# Mutations at the interface of a nanobody with an HxlR family regulator

The starting design is a 123-residue nanobody (VHH) that the predictions cannot place reliably on its target, an HxlR family transcriptional regulator from Actinomycetes. All structures and effects on binding described here are computed, not measured.

Target sequence: MPEVSEDVGAVANSVFTNIANKWALLIIETLGTETLRFGQIKARINGVSHKMLAQTLRNLERDGIVDRTPYATVPPRVDYGLTEAGRELQQTVHGICHWTRSHLDHIEAARQRFDSAGG

Starting design: QVQLQESGGGLVQPGGSLRLSCAASGFTLSHYNMSWVRQAPGEGREWVSDIIWYRGPTFYADSVKGRFTIARDNVKNTLYLLMDSLKSDDTAVYYCARLRFYGFLFGDPYDHWGQGTQVTVSS

Here is the predicted structure of the unmutated complex.
């Protein structure tokens, strides 16, 4: 019997869901090497709602992609940044984008042949 | 203010070598993905190479693989393109550009461009 734990599958699915998520990818890009507060992230990502940004950041924190660091200052301050795993994920996603760019002519030709053969 | 300034272009014979430089100001080069893009006369822009900010992995167009090398000097805040075994097909204006991480998926992949430097390969 294969020894694939249900927990590993659920975690992998969550990570794959994040890389398919436009807001998660934009947050990862926006953070880069920086440590930013919620408002700074929101200001840099056009069109993201407060609710969507908050939920996406929670999901990324839960998956260990983003660090959330609260400070007991007045007013309270919370900083967000990429973890080491988050930086590696960013690099992996770029590899997928590069793969697509490198094979774009091939992919377009394959689609054209398929469509010309009646689909 | 973000600025990119290319230099090092010129006239070179086929089989020759050239090193292009791109001086960056207004931002820390090593914190961004960077690209070289070229444009031959009468043609569209052609992607040449990327260097990724995190740990510096590099990517190359098939047309330049094995001949060109992208590199950066974080002390000088400068991006380089080392071009070997140049061919007439490499004749173009070469641009340094700052690559948005997922810009390919979300519109224009580049948010800043240099003015370009001319490379001419002819006998």
């Amino acid at each position: 019997m294969p020894e694939v734990s249900e927990d590993v599958g659920a975690v992998a699915n969550s990570v794959f869901t994040n890389i398919a998520n436009k807001w998660a990818l934009l947050i990862i890009e926006t953070l880069g090497t920086e440590t930013l507060r919620f408002g700074q992230i929101k200001a840099r990502i056009n069109g993201v709602s407060h609710k969507m940004l908050a939920q996406t950041l929670r999901n990324l924190e839960r998956d260990g992609i983003v660090d959330r660091t609260p400070y007991a200052t007045v007013p309270p301050r919370v900083d967000y940044g990429l973890t080491e795993a988050g930086r590696e994920l960013q690099q992996t996603v770029h590899g997928i984008c590069h793969w697509t760019r490198s094979h774009l002519d091939h992919i377009e030709a394959a689609r054209q042949r398929f469509d010309s053969a009646g689909g | 203010q973000v600025q990119l300034q290319e230099s090092g272009g010129g006239l070179v014979q086929p089989g020759g070598s050239l090193r292009l430089s791109c001086a960056a100001s207004g931002f820390t080069l090593s914190h961004y993905n960077m690209s070289w893009v070229r444009q031959a006369p009468g043609e569209g822009r052609e992607w040449v190479s990327d260097i990724i900010w995190y740990r510096g992995p590099t990517f190359y167009a098939d047309s330049v693989k094995g001949r060109f090398t992208i590199a950066r000097d974080n002390v000088k805040n400068t991006l380089y393109l080392l071009m070997d075994s140049l061919k007439s097909d490499d004749t173009a204006v070469y641009y340094c550009a700052r690559l948005r991480f997922y810009g390919f998926l979300f519109g224009d992949p580049y948010d800043h461009w240099g003015q370009g430097t001319q490379v001419t390969v002819s006998s």

Residues are numbered sequentially along each chain, not by an antibody convention. Each mutant is made from and compared with the parent sequence, the best design up to that point.

## P57I and F101L

With P57I and F101L in the binder, the complex is predicted to be far more stable. The nanobody now takes a defined position: Ile57 in CDR2 rests on target Gln91, while Leu101 in CDR3 lies against target Val93 and His94 and hydrogen-bonds through its backbone to target Glu29. Aliphatic side chains plausibly fit this helical surface better, although neither mutation can be credited separately. Both are carried forward.

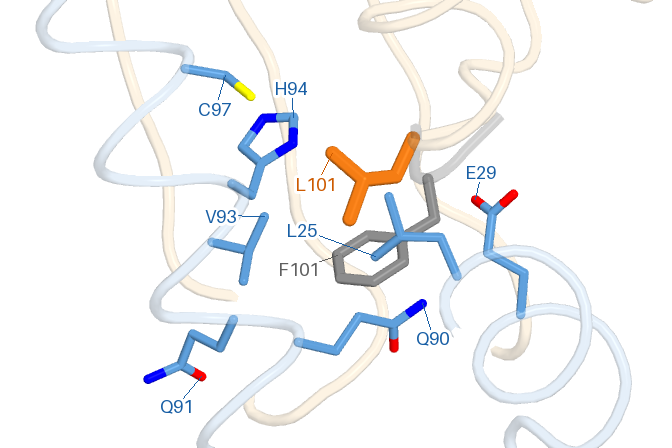
F101L near target Glu29, Val93 and His94, with the old side chain gray, the new one orange and target residues blue. Each close-up shows one of several predicted models, with close polar atoms joined by dashes; the discussion ignores those that don't recur across predictions.

## F104L

For the binder carrying F104L, predicted association is on par with the parent sequence. Phe104 in CDR3 contacts target Cys97 and Arg101, whereas leucine reaches only Cys97. New contacts from binder Asp50 to target His94 and binder Leu101 to target Gln90 may offset the loss. The parent sequence is retained.

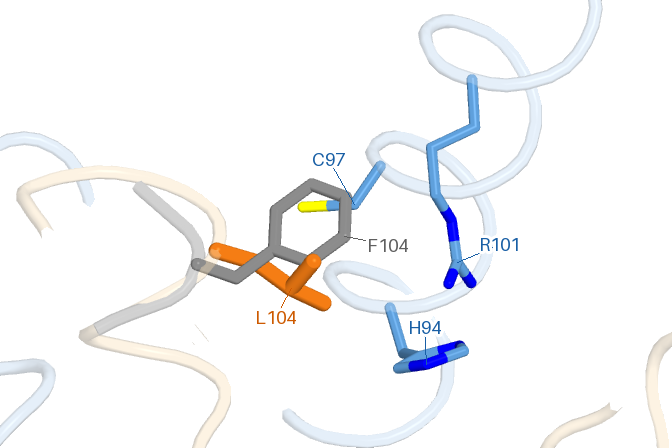
F104L beside target His94, Cys97 and Arg101.

## Y102F

Taken alone, the Y102F mutant is expected to bind less tightly than the parent sequence. Without its hydroxyl, this CDR3 ring leaves target Lys22 and Leu26 for Leu25, Glu29, Gln90 and Val93, while its backbone hydrogen bond to Glu29 persists. Binder Leu101 and Leu105 lose target Val93 and Cys97, respectively, so the shift may come at the expense of neighboring packing. The mutant is set aside.

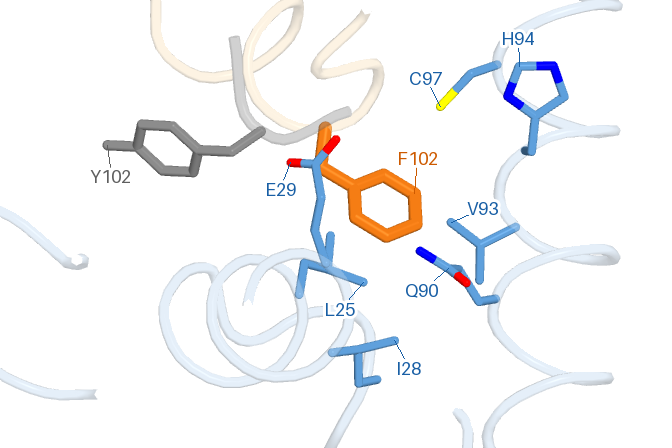
Y102F among target Leu25, Glu29, Gln90 and Val93.

## Y54D

Predicted binding after Y54D is reduced. Tyr54 in CDR2 lies against target Arg87 and Glu88; aspartate keeps Arg87 and hydrogen-bonds to target Gln91, but binder Arg55 loses its salt bridge to Glu88. A short, negatively charged side chain probably suits this glutamate-bearing patch poorly. Tyr54 stays.

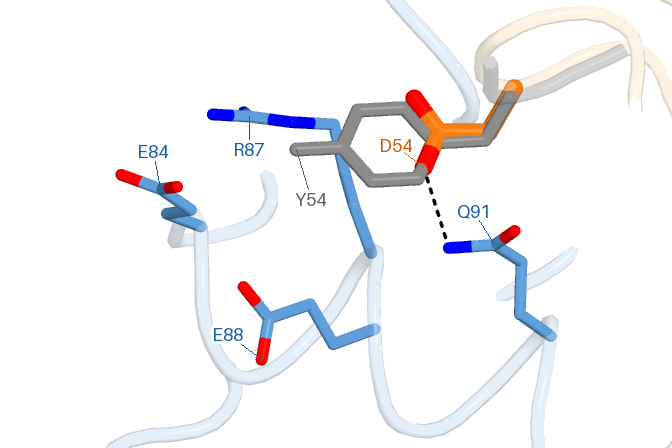
Y54D beside target Glu84, Arg87, Glu88 and Gln91.

## Y54F, R55G and F106Y

Together, Y54F, R55G and F106Y yield a binder predicted to grip the target less firmly. Phe54 preserves the packing on target Arg87 and Glu88, but Gly55 gives up the salt bridges to target Glu84 and Glu88. In CDR3, Tyr106 keeps target Lys22 but loses Leu25, and binder Tyr102 parts from Lys22. The missing charge pairs are a likely cost, though the mutations are not separated, and the combination is dropped.

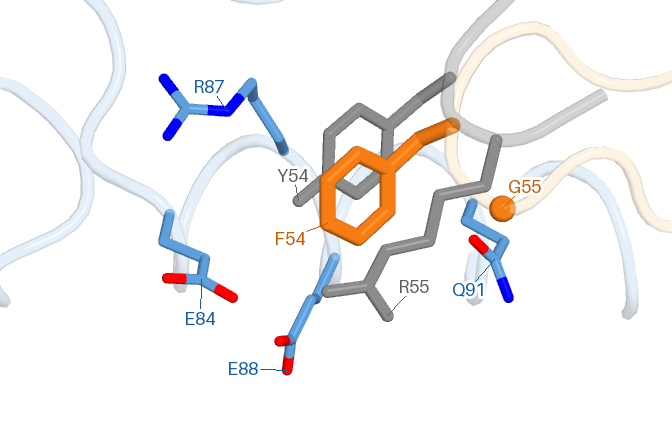
Y54F and R55G facing target Glu84, Arg87, Glu88 and Gln91.

## F59L

If the binder acquires F59L, the modelled complex is about as stable as before. Phe59 in CDR2 spans target His94, Gly95 and His98, while leucine touches only His98; binder Leu105 also gains target Leu25. The full ring seems dispensable, but its replacement offers no advantage, and the parent sequence stands.

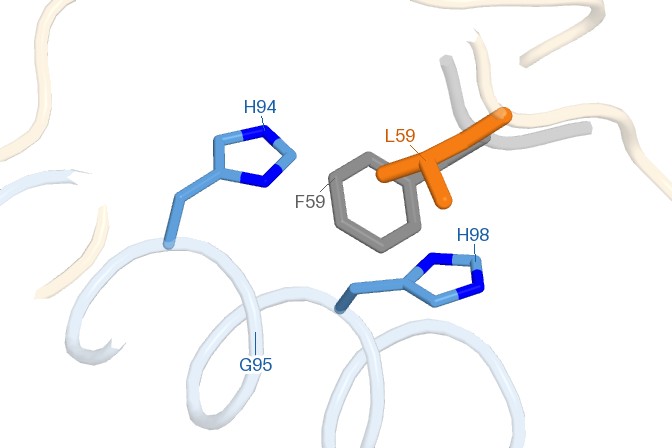
F59L next to target His94, Gly95 and His98.

## L101G

For the binder carrying L101G, computed association is strongly disfavored. Glycine cannot reproduce leucine's packing on target Val93 and His94 and only grazes target Glu29. That glutamate loses its hydrogen bonds to the backbone of binder residues 101 and 102 and its salt bridge to binder Arg100. Leucine therefore appears both to cover the target surface and to steady CDR3, and it is kept.

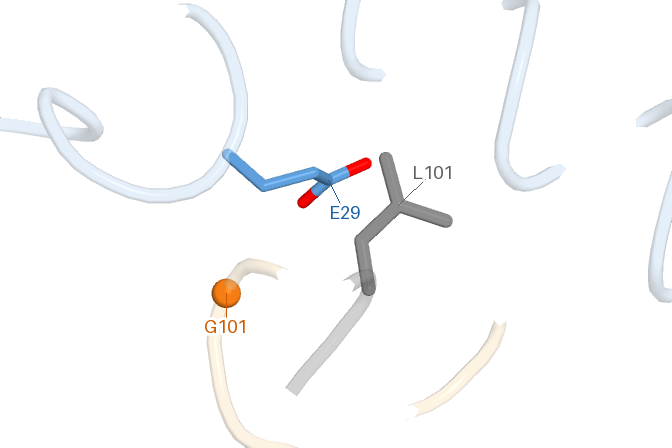
L101G near target Glu29, with the old binder laid onto the new pose.

## I52G, Y102F and F104L

As a set, I52G, Y102F and F104L are expected to give tighter binding than the parent sequence. Gly52 in CDR2 largely withdraws from target His94, which binder Asp50 now contacts, and binder Trp53 and Tyr54 gain target Leu82 and Glu84, respectively. Phe102 trades target Lys22, Leu26 and the backbone bond to Glu29 for packing on Leu25, Glu29 and Val93, while Leu104 releases target Arg101.

Neither CDR3 mutation helps alone, which suggests that less bulk at position 52 lets CDR2 settle, or that the mutations cooperate. All three enter the parent sequence.

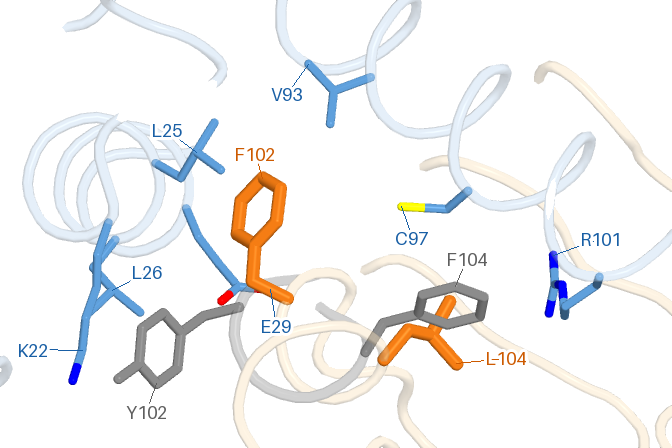
Y102F and F104L with target Lys22, Leu25, Leu26, Glu29, Val93, Cys97 and Arg101.

## F106Y

Modelled binding after F106Y is improved. Tyrosine retains the ring's contacts with target Lys22 and Leu25 and adds a hydrogen bond to the backbone of target Ala20, a plausible source of the gain. Binder Phe102 also shifts toward target Lys22 and Leu26. The earlier setback involving F106Y may thus reflect its companion mutations or the different background. Tyr106 is carried forward.

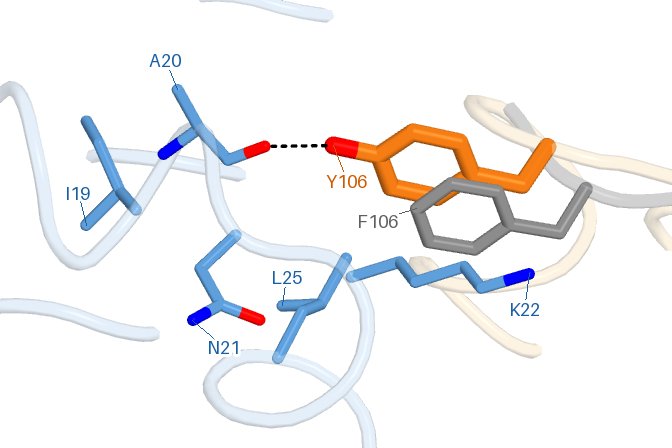
F106Y beside target Ala20, Lys22 and Leu25.

## G52Y

G52Y yields a binder predicted to hold the target far less firmly. Tyrosine presses on target His94, which glycine scarcely reaches, but His94 loses its contact with binder Asn33 and its hydrogen bond to binder Asp50. The hydrogen bond from binder His31 to target Thr33 also disappears. Bulk here seems to displace better interactions, so Gly52 remains.

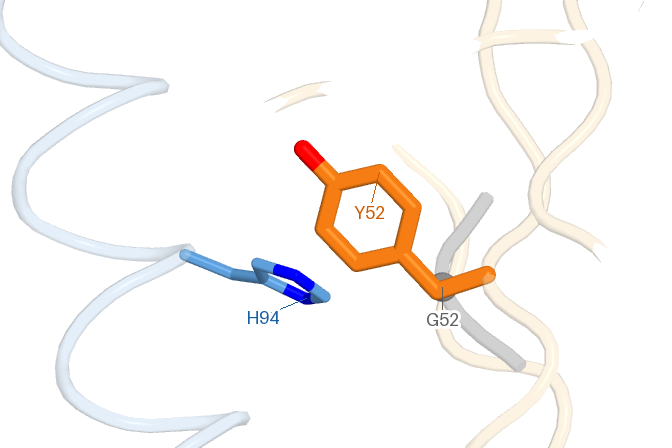
G52Y against target His94.

## H31N, W53Y and L101I

Assuming the binder acquires H31N, W53Y and L101I, the complex is predicted to be less stable. Asn31 in CDR1 touches target Thr33 without histidine's hydrogen bond, while Tyr53 reproduces tryptophan's contacts. Ile101 keeps target His94 and the backbone bond to Glu29 but exchanges Gln90 and Val93 for Cys97, and binder Arg100 loses its salt bridge to Glu29. The cost could lie in several places, and none of the mutations is adopted.

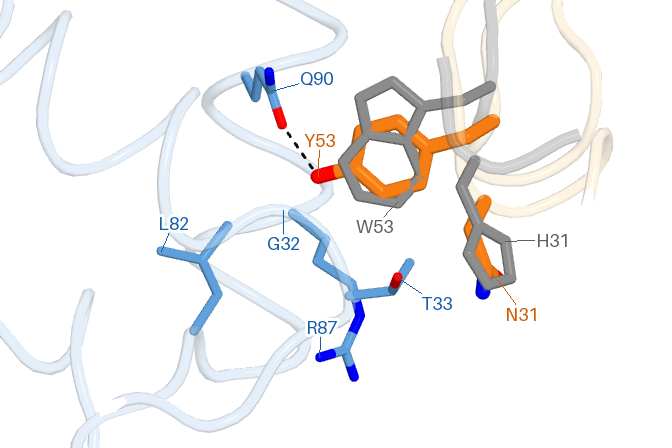
W53Y and H31N near target Gly32, Thr33, Arg87 and Gln90.

## H31D, R55G and L101F

With H31D, R55G and L101F, predicted association is heavily disfavored relative to the parent sequence. No reliable placement emerges, so new contacts cannot explain the result. The mutations remove side chains that bond to target Thr33, Glu84 and Glu88, and restore the Phe101 of the similarly unplaced starting design. The parent sequence is unchanged.

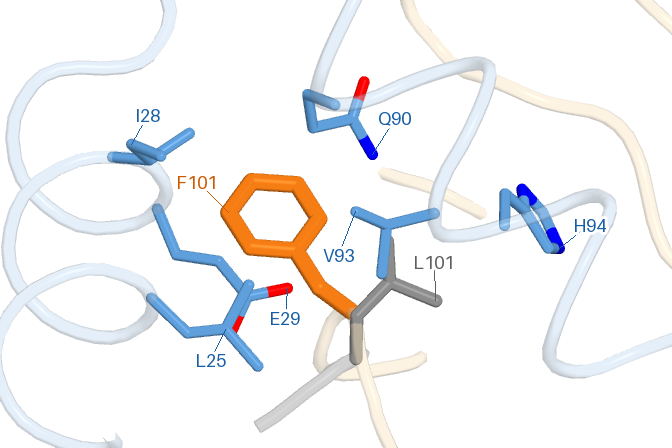
L101F near target Glu29, Val93 and His94, with the mutant laid onto the earlier design's pose.

## W53E and Y54R

The mutant combining W53E and Y54R is expected to bind much less tightly. In the parent sequence, Trp53 covers target Gly32, Thr33, Arg87 and Gln90, and Tyr54 covers target Glu84, Arg87, Glu88 and Gln91. Flexible charged side chains probably cannot replace these broad rings, though the mutant's position is too uncertain to confirm this. Both aromatic residues stay.

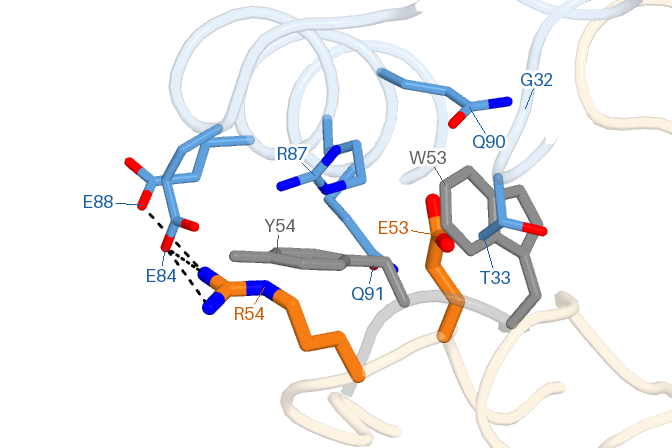
W53E and Y54R with target Thr33, Glu84, Arg87, Glu88 and Gln90.

## W53Y and R55G

Computed binding after W53Y and R55G is reduced. Tyr53 keeps the hydrogen bond to target Gln90 but loses Arg87, and Gly55 merely brushes target Gln91 where arginine pairs with Glu84 and Glu88. Every mutant containing R55G fares worse, consistent with a role for those salt bridges, although it is never tested alone. The pair is not kept.

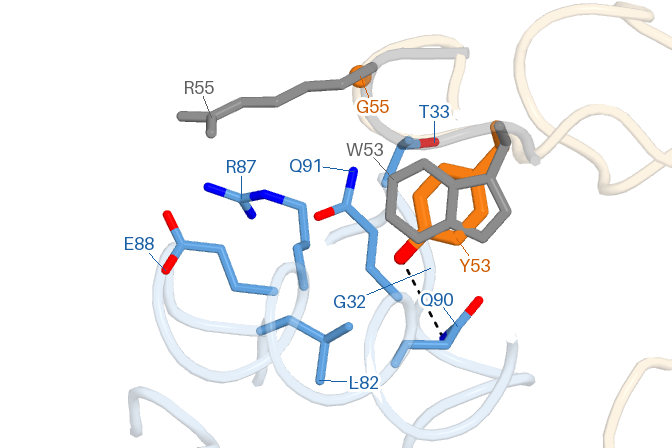
W53Y and R55G near target Arg87, Glu88, Gln90 and Gln91.

## H31T, W53L and L101R

H31T, W53L and L101R yield a binder with a far weaker predicted grip. Its placement is unresolved, leaving no new contacts to interpret. Possible causes include an altered partner for target Thr33, a smaller surface at position 53 and a charge where leucine meets target Val93. The parent sequence is retained.

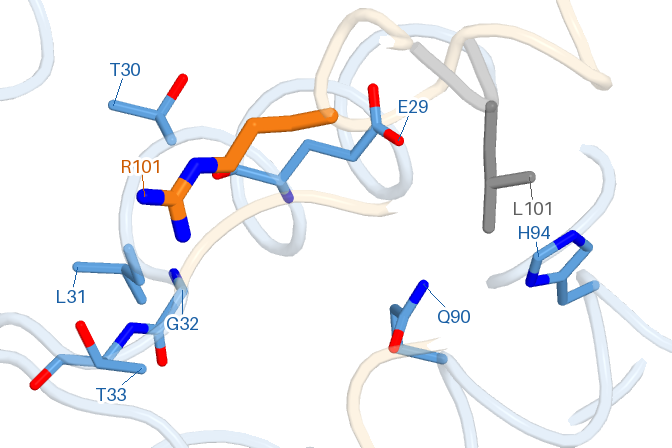
L101R near target Glu29, Gln90 and His94, with the mutant laid onto the earlier design's pose.

## H31L

Should the binder acquire H31L, the modelled complex is much less stable. Leucine still touches target Thr33, but its side chain cannot hydrogen-bond. CDR3 also rearranges, with binder Leu101 losing target Gln90 and binder Phe102 moving from target Lys22 and Leu26 to Glu29 and Val93. Histidine's polar contact may help align the whole interface, and His31 is kept.

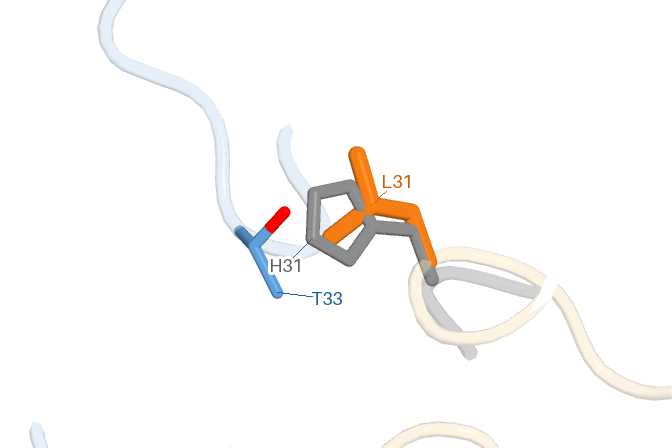
H31L beside target Thr33.

## The design with I52G, P57I, F101L, Y102F, F104L and F106Y

The best design carries these six mutations. It is predicted to bind far better than the starting design, with moderate confidence in the modelled interface.

Final sequence: QVQLQESGGGLVQPGGSLRLSCAASGFTLSHYNMSWVRQAPGEGREWVSDIGWYRGITFYADSVKGRFTIARDNVKNTLYLLMDSLKSDDTAVYYCARLRLFGLLYGDPYDHWGQGTQVTVSS

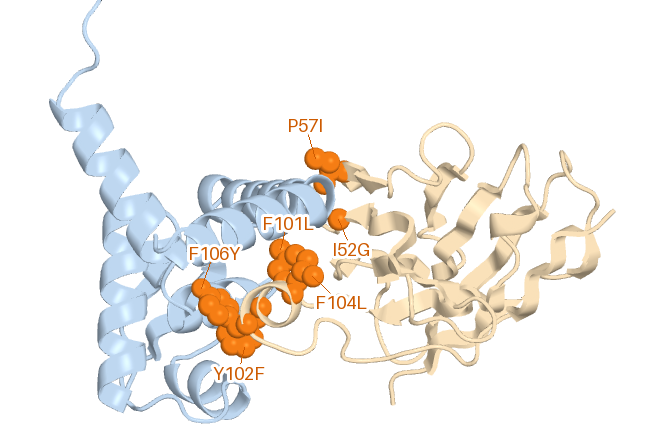
The whole final complex, with the target pale blue, the binder pale orange and side chains that differ from the start as orange spheres.

## What the target wants from a binder

In CDR3, the predictions favor hydrophobic packing against the target helices, supported by polar anchors. Leucine is preferred at binder position 101, over target Val93 and His94, while binder Arg100 and the adjacent backbone engage target Glu29. Binder Phe102 and Tyr106 cover target Lys22 and Leu25, with the tyrosine also bonding to Ala20.

In CDR1 and CDR2, they favor a hydrogen-bonding histidine at 31, glycine at 52, large aromatic rings at 53 and 54, arginine at 55 opposite target Glu84 and Glu88, and isoleucine at 57. Support for positions 53, 55 and 57 comes only from combined mutations. Binder positions 59 and 104 accept either phenylalanine or leucine.

The predictions disfavor leucine at binder position 31, tyrosine at 52, aspartate at 54 and glycine at 101. They also weigh against combinations that remove Arg55, replace the rings at 53 and 54 with charges, or put phenylalanine or arginine at 101.